Client: My target is a HEPN domain-containing protein from Thermococcus, and my binder is a 92-residue minibinder.

Target: MNKYEEMLKKAHESLEASKTLLEKGFYAFALSRAYYTMFYCAEAILLTKGISVSKHSAVIALFGREFVKTGEVPHKFFTHLRTAFNLRQTADYSFVVDITEEEARENIRRAEEFLGFTRSYLSSKGFLEG

Starting binder: PTFEEVIERAREAIKLAKEYAAKGDKEMKETAKEVEEDFEVVKKNPDDDELIFLFIQQLWNFLLDLALEFDKDELWDKVSEFSNIMDEWKNR

Predicted starting complex, target first:
């Protein structure tokens, strides 16, 4: 299994975990797993240009610069990733911020769409043959 | 970084952001004004780590919006700088 397939496997597992956490009422954990789904997708897409960085904010910024600004990836995926990142960061710092069921569901929907796009994108570019 | 270092680097970044926002749309100009107002509040609250972090994140998001719109190296440099500041502050 090549590196891209490994990254997509991690993204898929994170997405399934998010759905389970949502079902059990753990909305902040569900959001976190949905965020990681989108984050792994962005990392996989960045790797197609040989870009690998460790900081989450750097992944988001480079994803925007190298793929979204260029028109190679629809802007909505940048917005969804960045919004989830910001919300996760805020929830880590604020004891009064509760992630709602609606927020968790929406981010899971966004993560599922992101993963579908990412698989299609990597396939169309020839990265997924195994 | 220290509070004083964050304030000085934020002052420099905000000066640059205002120059670009003046060339931007109404929303960018309004955001620049909001960032300046929030900066004044942050300067008065050196011990409020949560407030300071949320401001660092706000400024990073604004710099990123400007960098994507104008695509100038100096803006991208500030995005990278505040990515580092945000991570360092969070891990204090």
């Amino acid at each position: 299994m090549n590196k891209y397939e490994e990254m997509l496997k991690k993204a898929h597992e994170s997405l399934e975990a998010s759905k389970t956490l949502l079902e059990k009422g753990f909305y902040a954990f569900a959001l976190s797993r949905a965020y990681y789904t989108m984050f792994y997708c962005a990392e996989a897409i960045l790797l197609t240009k040989g870009i690998s960085v460790s900081k989450h904010s750097a992944v988001i910024a480079l994803f925007g610069r190298e793929f979204v600004k260029t028109g190679e990836v629809p802007h909505k995926f940048f917005t969804h990733l960045r919004t989830a990142f910001n919300l996760r960061q805020t929830a880590d710092y604020s004891f009064v911020v509760d992630i709602t069921e609606e927020e968790a569901r929406e981010n899971i929907r966004r993560a599922e769409e992101f993963l579908g796009f990412t698989r299609s994108y990597l396939s169309s570019k020839g990265f997924l043959e195994g | 970084p220290t509070f004083e270092e964050v304030i000085e680097r934020a002052r420099e970044a905000i000066k640059l952001a205002k120059e670009y926002a003046a060339k931007g749309d109404k929303e960018m100009k309004e955001t620049a004004k909001e960032v300046e107002e929030d900066f004044e509040v942050v300067k008065k609250n050196p011990d409020d780590d949560e407030l300071i972090f949320l401001f660092i994140q706000q400024l990073w998001n604004f710099l990123l919006d400007l960098a994507l719109e104008f695509d100038k190296d100096e803006l991208w440099d500030k995005v990278s700088e505040f990515s580092n500041i945000m991570d360092e502050w969070k891990n204090r």

What is the site like?

Consultant: It is mostly helical. The target offers nonpolar surface at I60, A61, F78, F85 and Y93, among charged and polar residues such as K55, S57, R65, R82 and Q89. The binder meets it with helices 3 and 4. All structures and outcomes here are computed predictions, not measurements. Each candidate is compared with the parent, the best design so far.

Client: What does L64I/L68Q do?

Consultant: It is predicted to weaken binding greatly. On helix 3, I64 keeps the leucine's contacts with target F78 and R82 but loses A61. Q68 stays against target F78 and hydrogen-bonds to the G64 backbone instead of packing there. Poorer nonpolar packing may be the cost, though either change could be responsible.

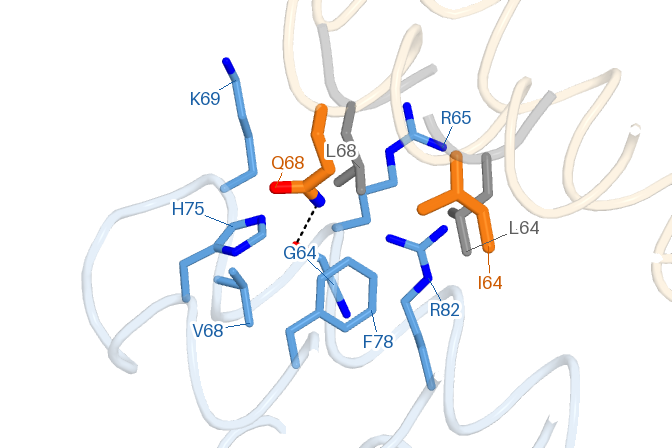
L64I/L68Q near target G64, F78 and R82, with old side chains gray, new ones orange and target residues blue. Dashes in these pictures mark polar contacts in a single prediction; the text follows the consensus of the predictions, so the two can differ.

Client: And L64M/S83T?

Consultant: A large predicted loss. In the parent, L64 rests on target A61, F78 and R82, while S83 on helix 4 hydrogen-bonds to target S57. The candidate cannot be placed reliably, so there are no new contacts to explain the loss.

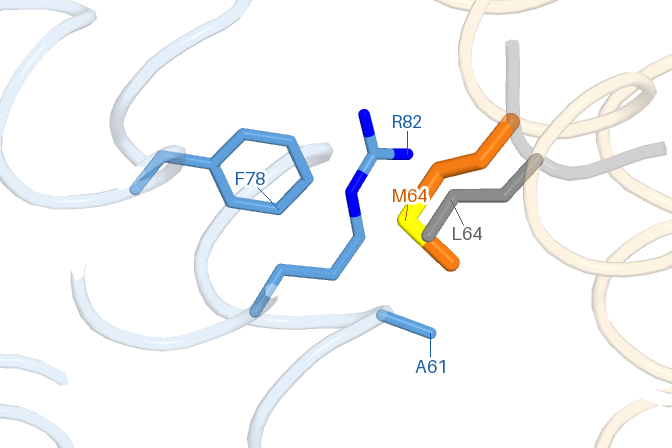
L64M beside target A61, F78 and R82.

Client: How about D49Y/W60N/D65E/M86S?

Consultant: That is predicted to be very harmful, and its docking is uncertain. Binder W60 normally covers target S57, I60 and F85, with M86 also against F85. Small polar replacements would probably leave that patch poorly covered, but the other changes may contribute.

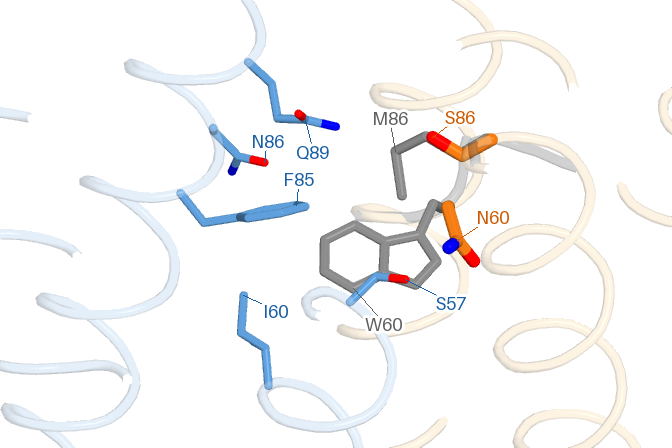
W60N/M86S laid onto the parent's pose, near target S57, I60 and F85.

Client: What happens with E50D/N61Y/D65E/D71E?

Consultant: Binding is predicted to weaken sharply, with no dependable arrangement of the complex. The parent's E50 meets target Y93 and S94, N61 hydrogen-bonds to target N86, D65 pairs with target R82, and loop residue D71 touches target K69. Every charge is preserved, suggesting that reach or bulk matters.

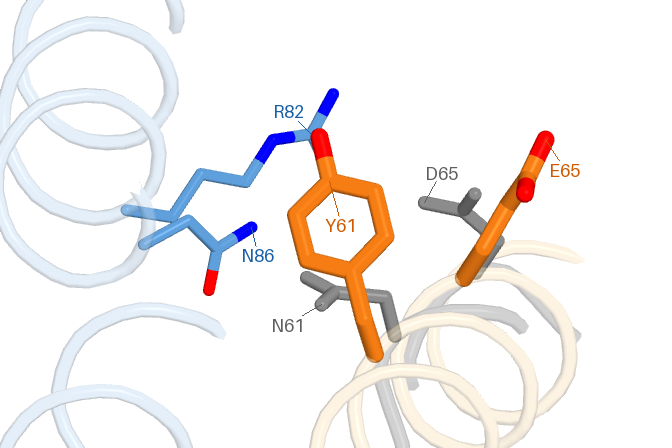
N61Y/D65E beside target R82 and N86.

Client: What about L54A/Q57T?

Consultant: A predicted loss. Both original helix 3 residues reach target T90, L54 by packing and Q57 by a hydrogen bond. A54 has no lasting contact, and T57 only grazes target N86, where the glutamine packs. The replacements seem too short.

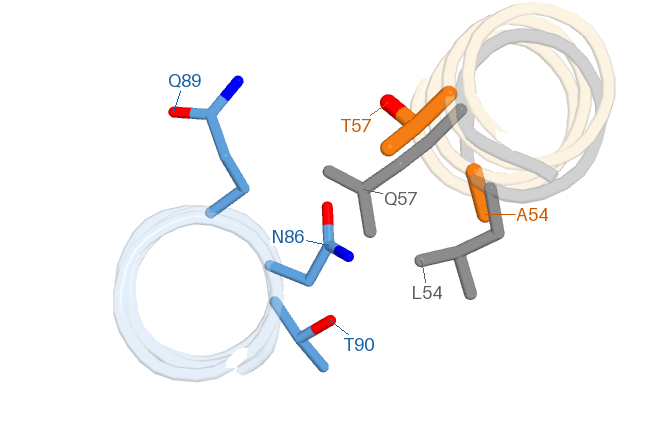
L54A/Q57T near target N86, Q89 and T90.

Client: And D49Y/F53N/L64F/L68F?

Consultant: This set is predicted to weaken binding greatly. It removes the binder's F53 ring from target Q89 and Y93 and enlarges both leucines beside target F78. Without a trustworthy placement, lost packing cannot be told apart from crowding.

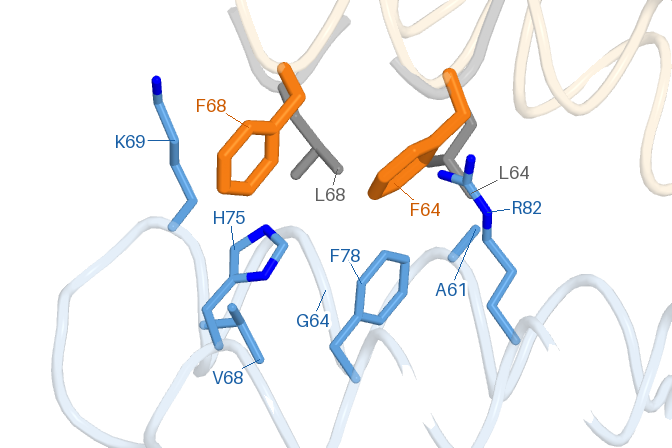
L64F/L68F near target A61, G64, F78 and R82.

Client: How does L68I/N84Q/M86T/K90Y fare?

Consultant: The predicted loss is large. I68 keeps the leucine's partners, but Q84 loses a faint touch on target K55, and T86 gives up target F85. Y90 trades the lysine's salt bridge with target D92 for packing and a hydrogen bond. Uncovering F85 is one plausible cause.

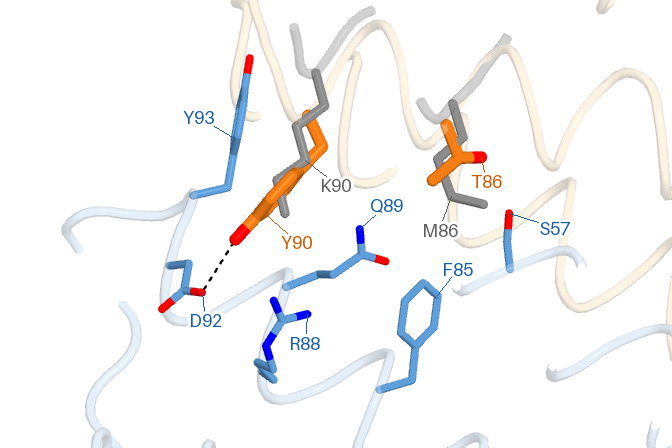
M86T/K90Y near target F85, Q89, D92 and Y93.

Client: What does L68Q/S83R give?

Consultant: It is predicted to be very harmful, leaving no clear binding pose. Glutamine puts a polar group where leucine meets target G64 and F78, and arginine needs far more room than the serine facing target S57. Either could be a poor fit.

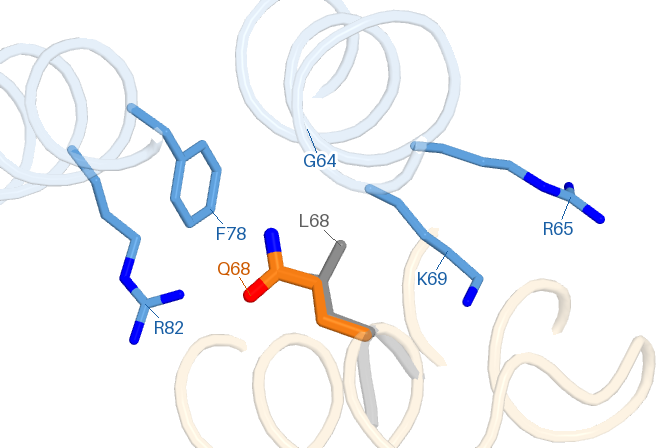
L68Q laid onto the parent's pose, near target G64, K69 and F78.

Client: And N61Q/L64F?

Consultant: A large predicted loss, with the binder's position unresolved. A longer amide might disturb the hydrogen bond from binder N61 to target N86, and a rigid ring might not fit where L64 lies against target A61, F78 and R82.

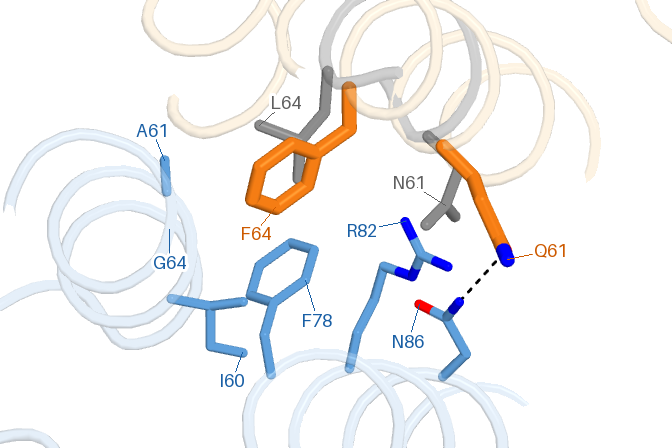
N61Q/L64F near target A61, F78, R82 and N86.

Client: What about E50Y/L64W/D65N/D87G?

Consultant: These changes are predicted to weaken binding severely. Tryptophan adds bulk beside target F78, asparagine removes the charge paired with target R82, and glycine removes the side chain touching target K55. Tyrosine replaces the glutamate on target Y93 and S94. No reliable complex emerges to separate their effects.

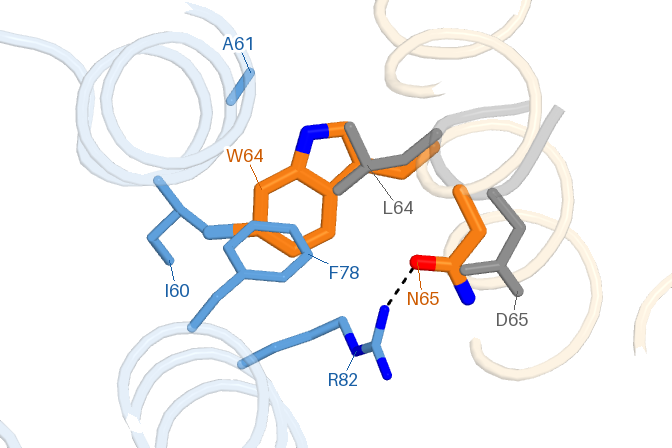
L64W/D65N near target A61, F78 and R82.

Client: How does S83G/N84T fare?

Consultant: It is predicted to strengthen binding greatly, and it becomes the parent. G83 gives up the serine's hydrogen bond to target S57, T84 just brushes target K55 and S57, and binder D87 stops packing on K55. These contacts do not explain the gain. Glycine may let helix 4 sit more comfortably against the target, but neither change is tested alone.

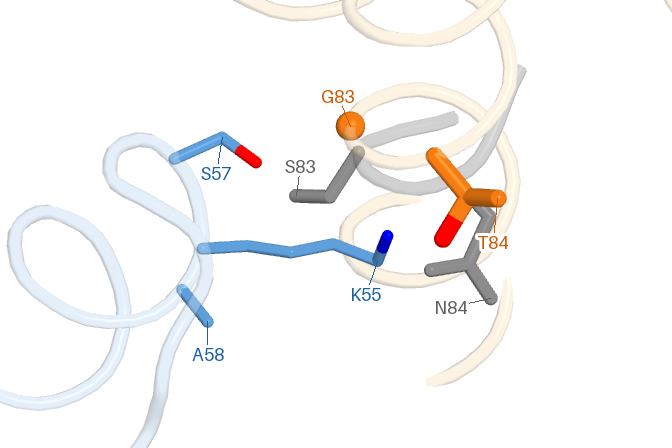
S83G/N84T beside target K55, S57 and A58.

Client: What does D87N/K90P do to that parent?

Consultant: It is predicted to be harmful. Binder position 87 stays in marginal contact with target K55. P90 loses the lysine's links to target Q89 and D92 and hardly reaches Y93. Proline also lacks a backbone NH, so it may unsettle the end of helix 4.

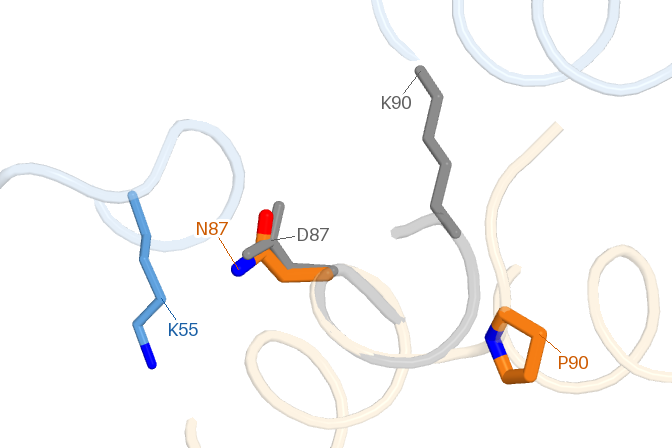
D87N/K90P with target K55, the parent laid onto the new pose.

Client: And P1V/D49S?

Consultant: Predicted to be harmless, with no real gain, so the parent stays. Binder position 1 makes no stable target contact either way. On helix 3, S49 keeps the backbone hydrogen bond to target Y93 and adds one from its side chain, apparently to little effect.

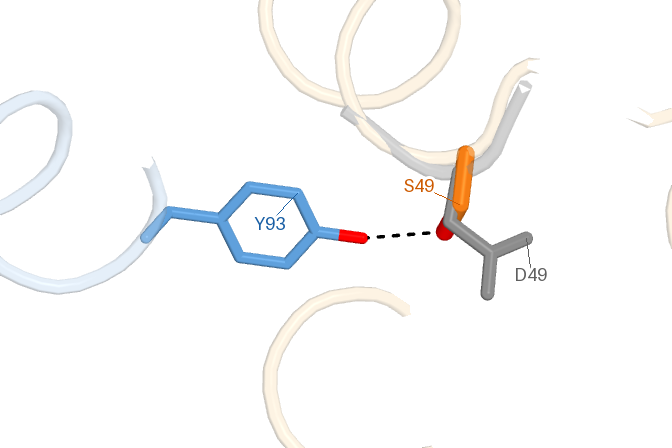
D49S beside target Y93.

Client: How about E50D/W76M?

Consultant: Binding is predicted to weaken. The shorter D50 still lies against target Y93 but loses the packing and hydrogen bond at S94. On helix 4, M76 touches target R65, as the tryptophan does. Binder L64 also loses target R82, and D71 loses target K69. Shorter reach or the missing ring could be responsible.

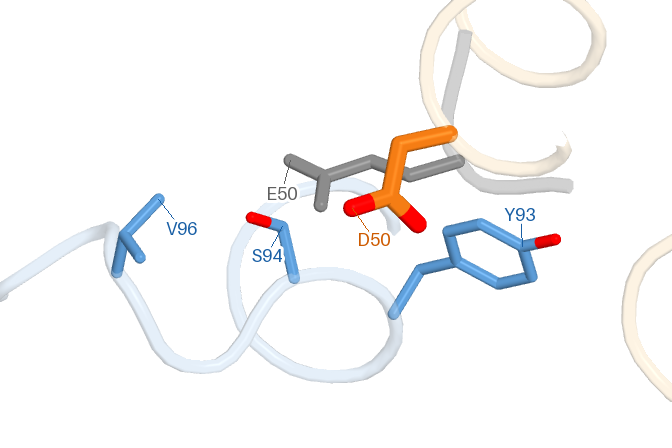
E50D near target Y93, S94 and V96.

Client: What happens with D65E/D87E?

Consultant: A predicted loss. E87 reaches further than the aspartate, resting on target K55 and hydrogen-bonding to S57 and the backbone of H56 and S57. However, E65 loses the salt bridge to target R82, binder L64 loses R82 too, and D49 loses its bond to target Y93. These losses seem to outweigh the new bonds.

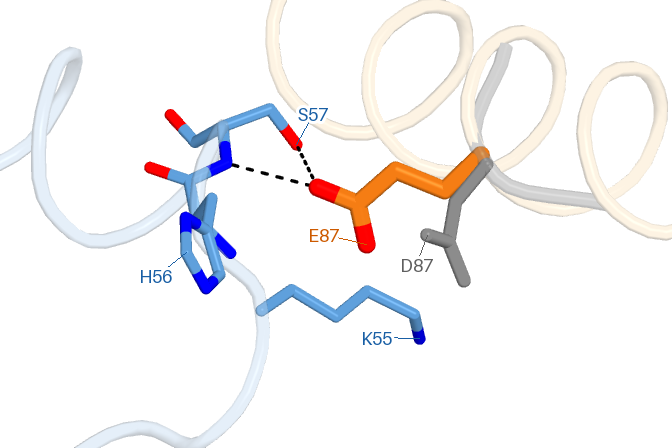
D87E beside target K55, H56 and S57.

Client: And W60F/G83A?

Consultant: That pair is predicted to be very harmful, and no convincing pose remains. Phenylalanine offers less surface than tryptophan to target S57, I60 and F85, while alanine adds a methyl group near S57. Either lost packing or crowding could account for it.

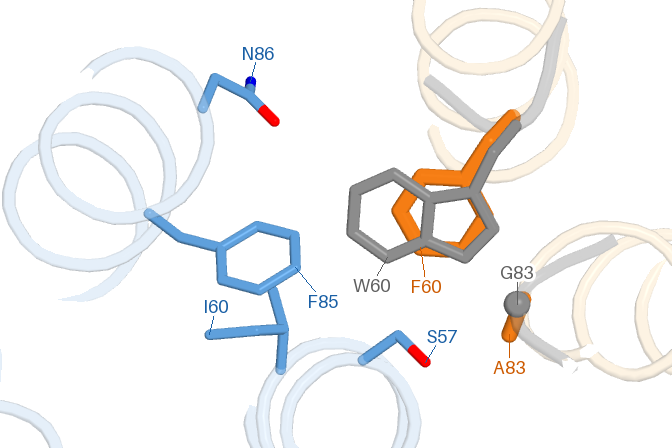
W60F/G83A near target S57, I60 and F85.

Client: What about D49S/L68F/D87E/K90E?

Consultant: It is predicted to be helpful, and all four changes pass into the new parent. F68 keeps the leucine's contact with target F78 and trades G64 for packing on V68, K69 and H75. E87 again bonds to the target backbone at H56 and S57, this time with binder D65 intact. A carboxylate suits such a helix start, where backbone NH groups are exposed. S49 adds its bond to target Y93. E90 keeps target Q89 but replaces the salt bridge to D92 with a nearby like charge. F68 and E87 are plausible contributors, though neither is isolated.

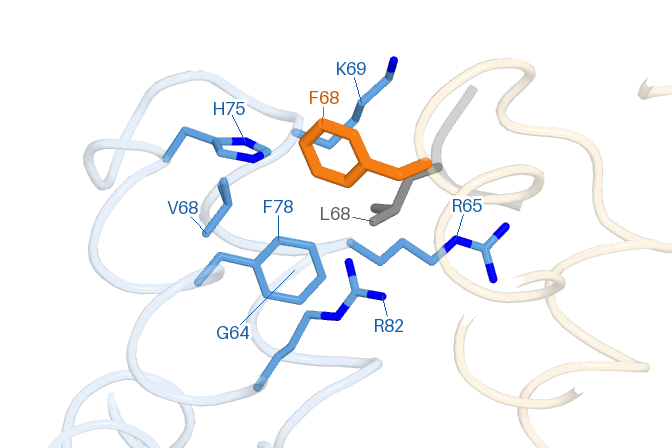
L68F near target V68, K69, H75 and F78.

Client: How does F53Y/W76I fare?

Consultant: It is predicted to weaken binding. Y53 stays on target Y93 but exchanges packing on Q89 for a hydrogen bond to its backbone. I76 keeps target A61 and loses R65. Binder E50 and Q57 also lose bonds to target S94 and Q89, respectively. New contacts elsewhere, including a bond from binder W60 to target S57, apparently do not compensate.

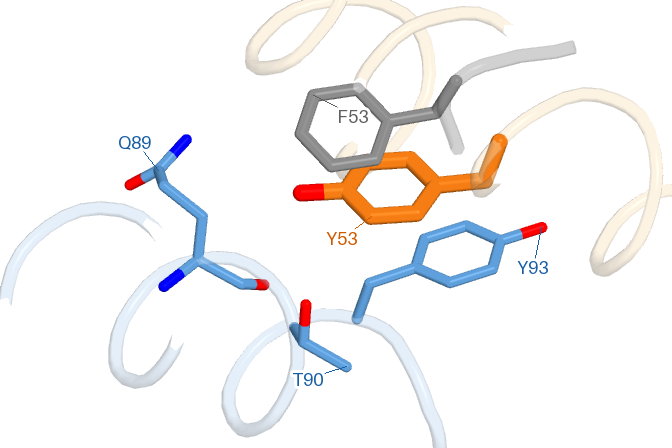
F53Y beside target Q89, T90 and Y93.

Client: Which design is best overall?

Consultant: The one carrying D49S/L68F/S83G/N84T/D87E/K90E. It shows a large predicted gain over the start, and its interface is modelled with confidence.

Final binder: PTFEEVIERAREAIKLAKEYAAKGDKEMKETAKEVEEDFEVVKKNPDDSELIFLFIQQLWNFLLDLAFEFDKDELWDKVSEFGTIMEEWENR

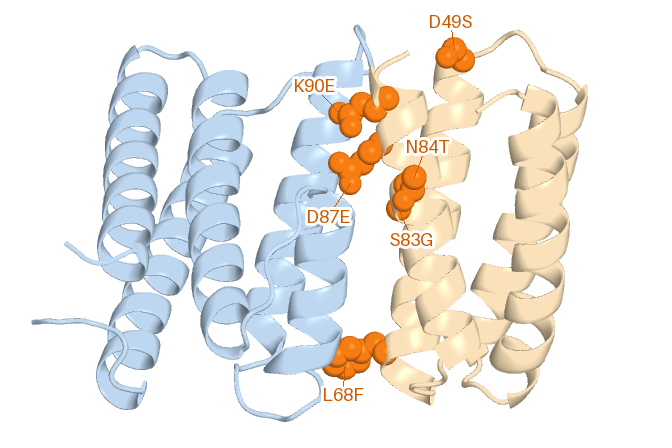
The whole final complex, with the target pale blue, the binder pale orange and side chains that differ from the start as orange spheres.

Client: So what does this target want from a binder?

Consultant: The predictions favor a nonpolar core: binder W60 and M86 over target F85, L64 and F68 around target F78, F53 on target Q89 and Y93, and W76 against target A61 and R65. Every candidate replacing L64 is a large predicted loss, although each carries other changes too.

Around that core, they favor polar side chains of suitable length: E50 for target S94, Q57 for target Q89 and T90, N61 for target N86, D65 for target R82, and E87 for the target backbone at H56 and S57. Binder D73 pairs with target R65 but is never varied. Facing target K55 and S57, the favored pair is G83 with T84.

They argue against bulk at binder position 83, small or polar replacements in the core, and proline at 90, with the caution that all these changes come in combinations. Swapping aspartate and glutamate is not automatically safe, and an extra hydrogen bond does not ensure a predicted gain.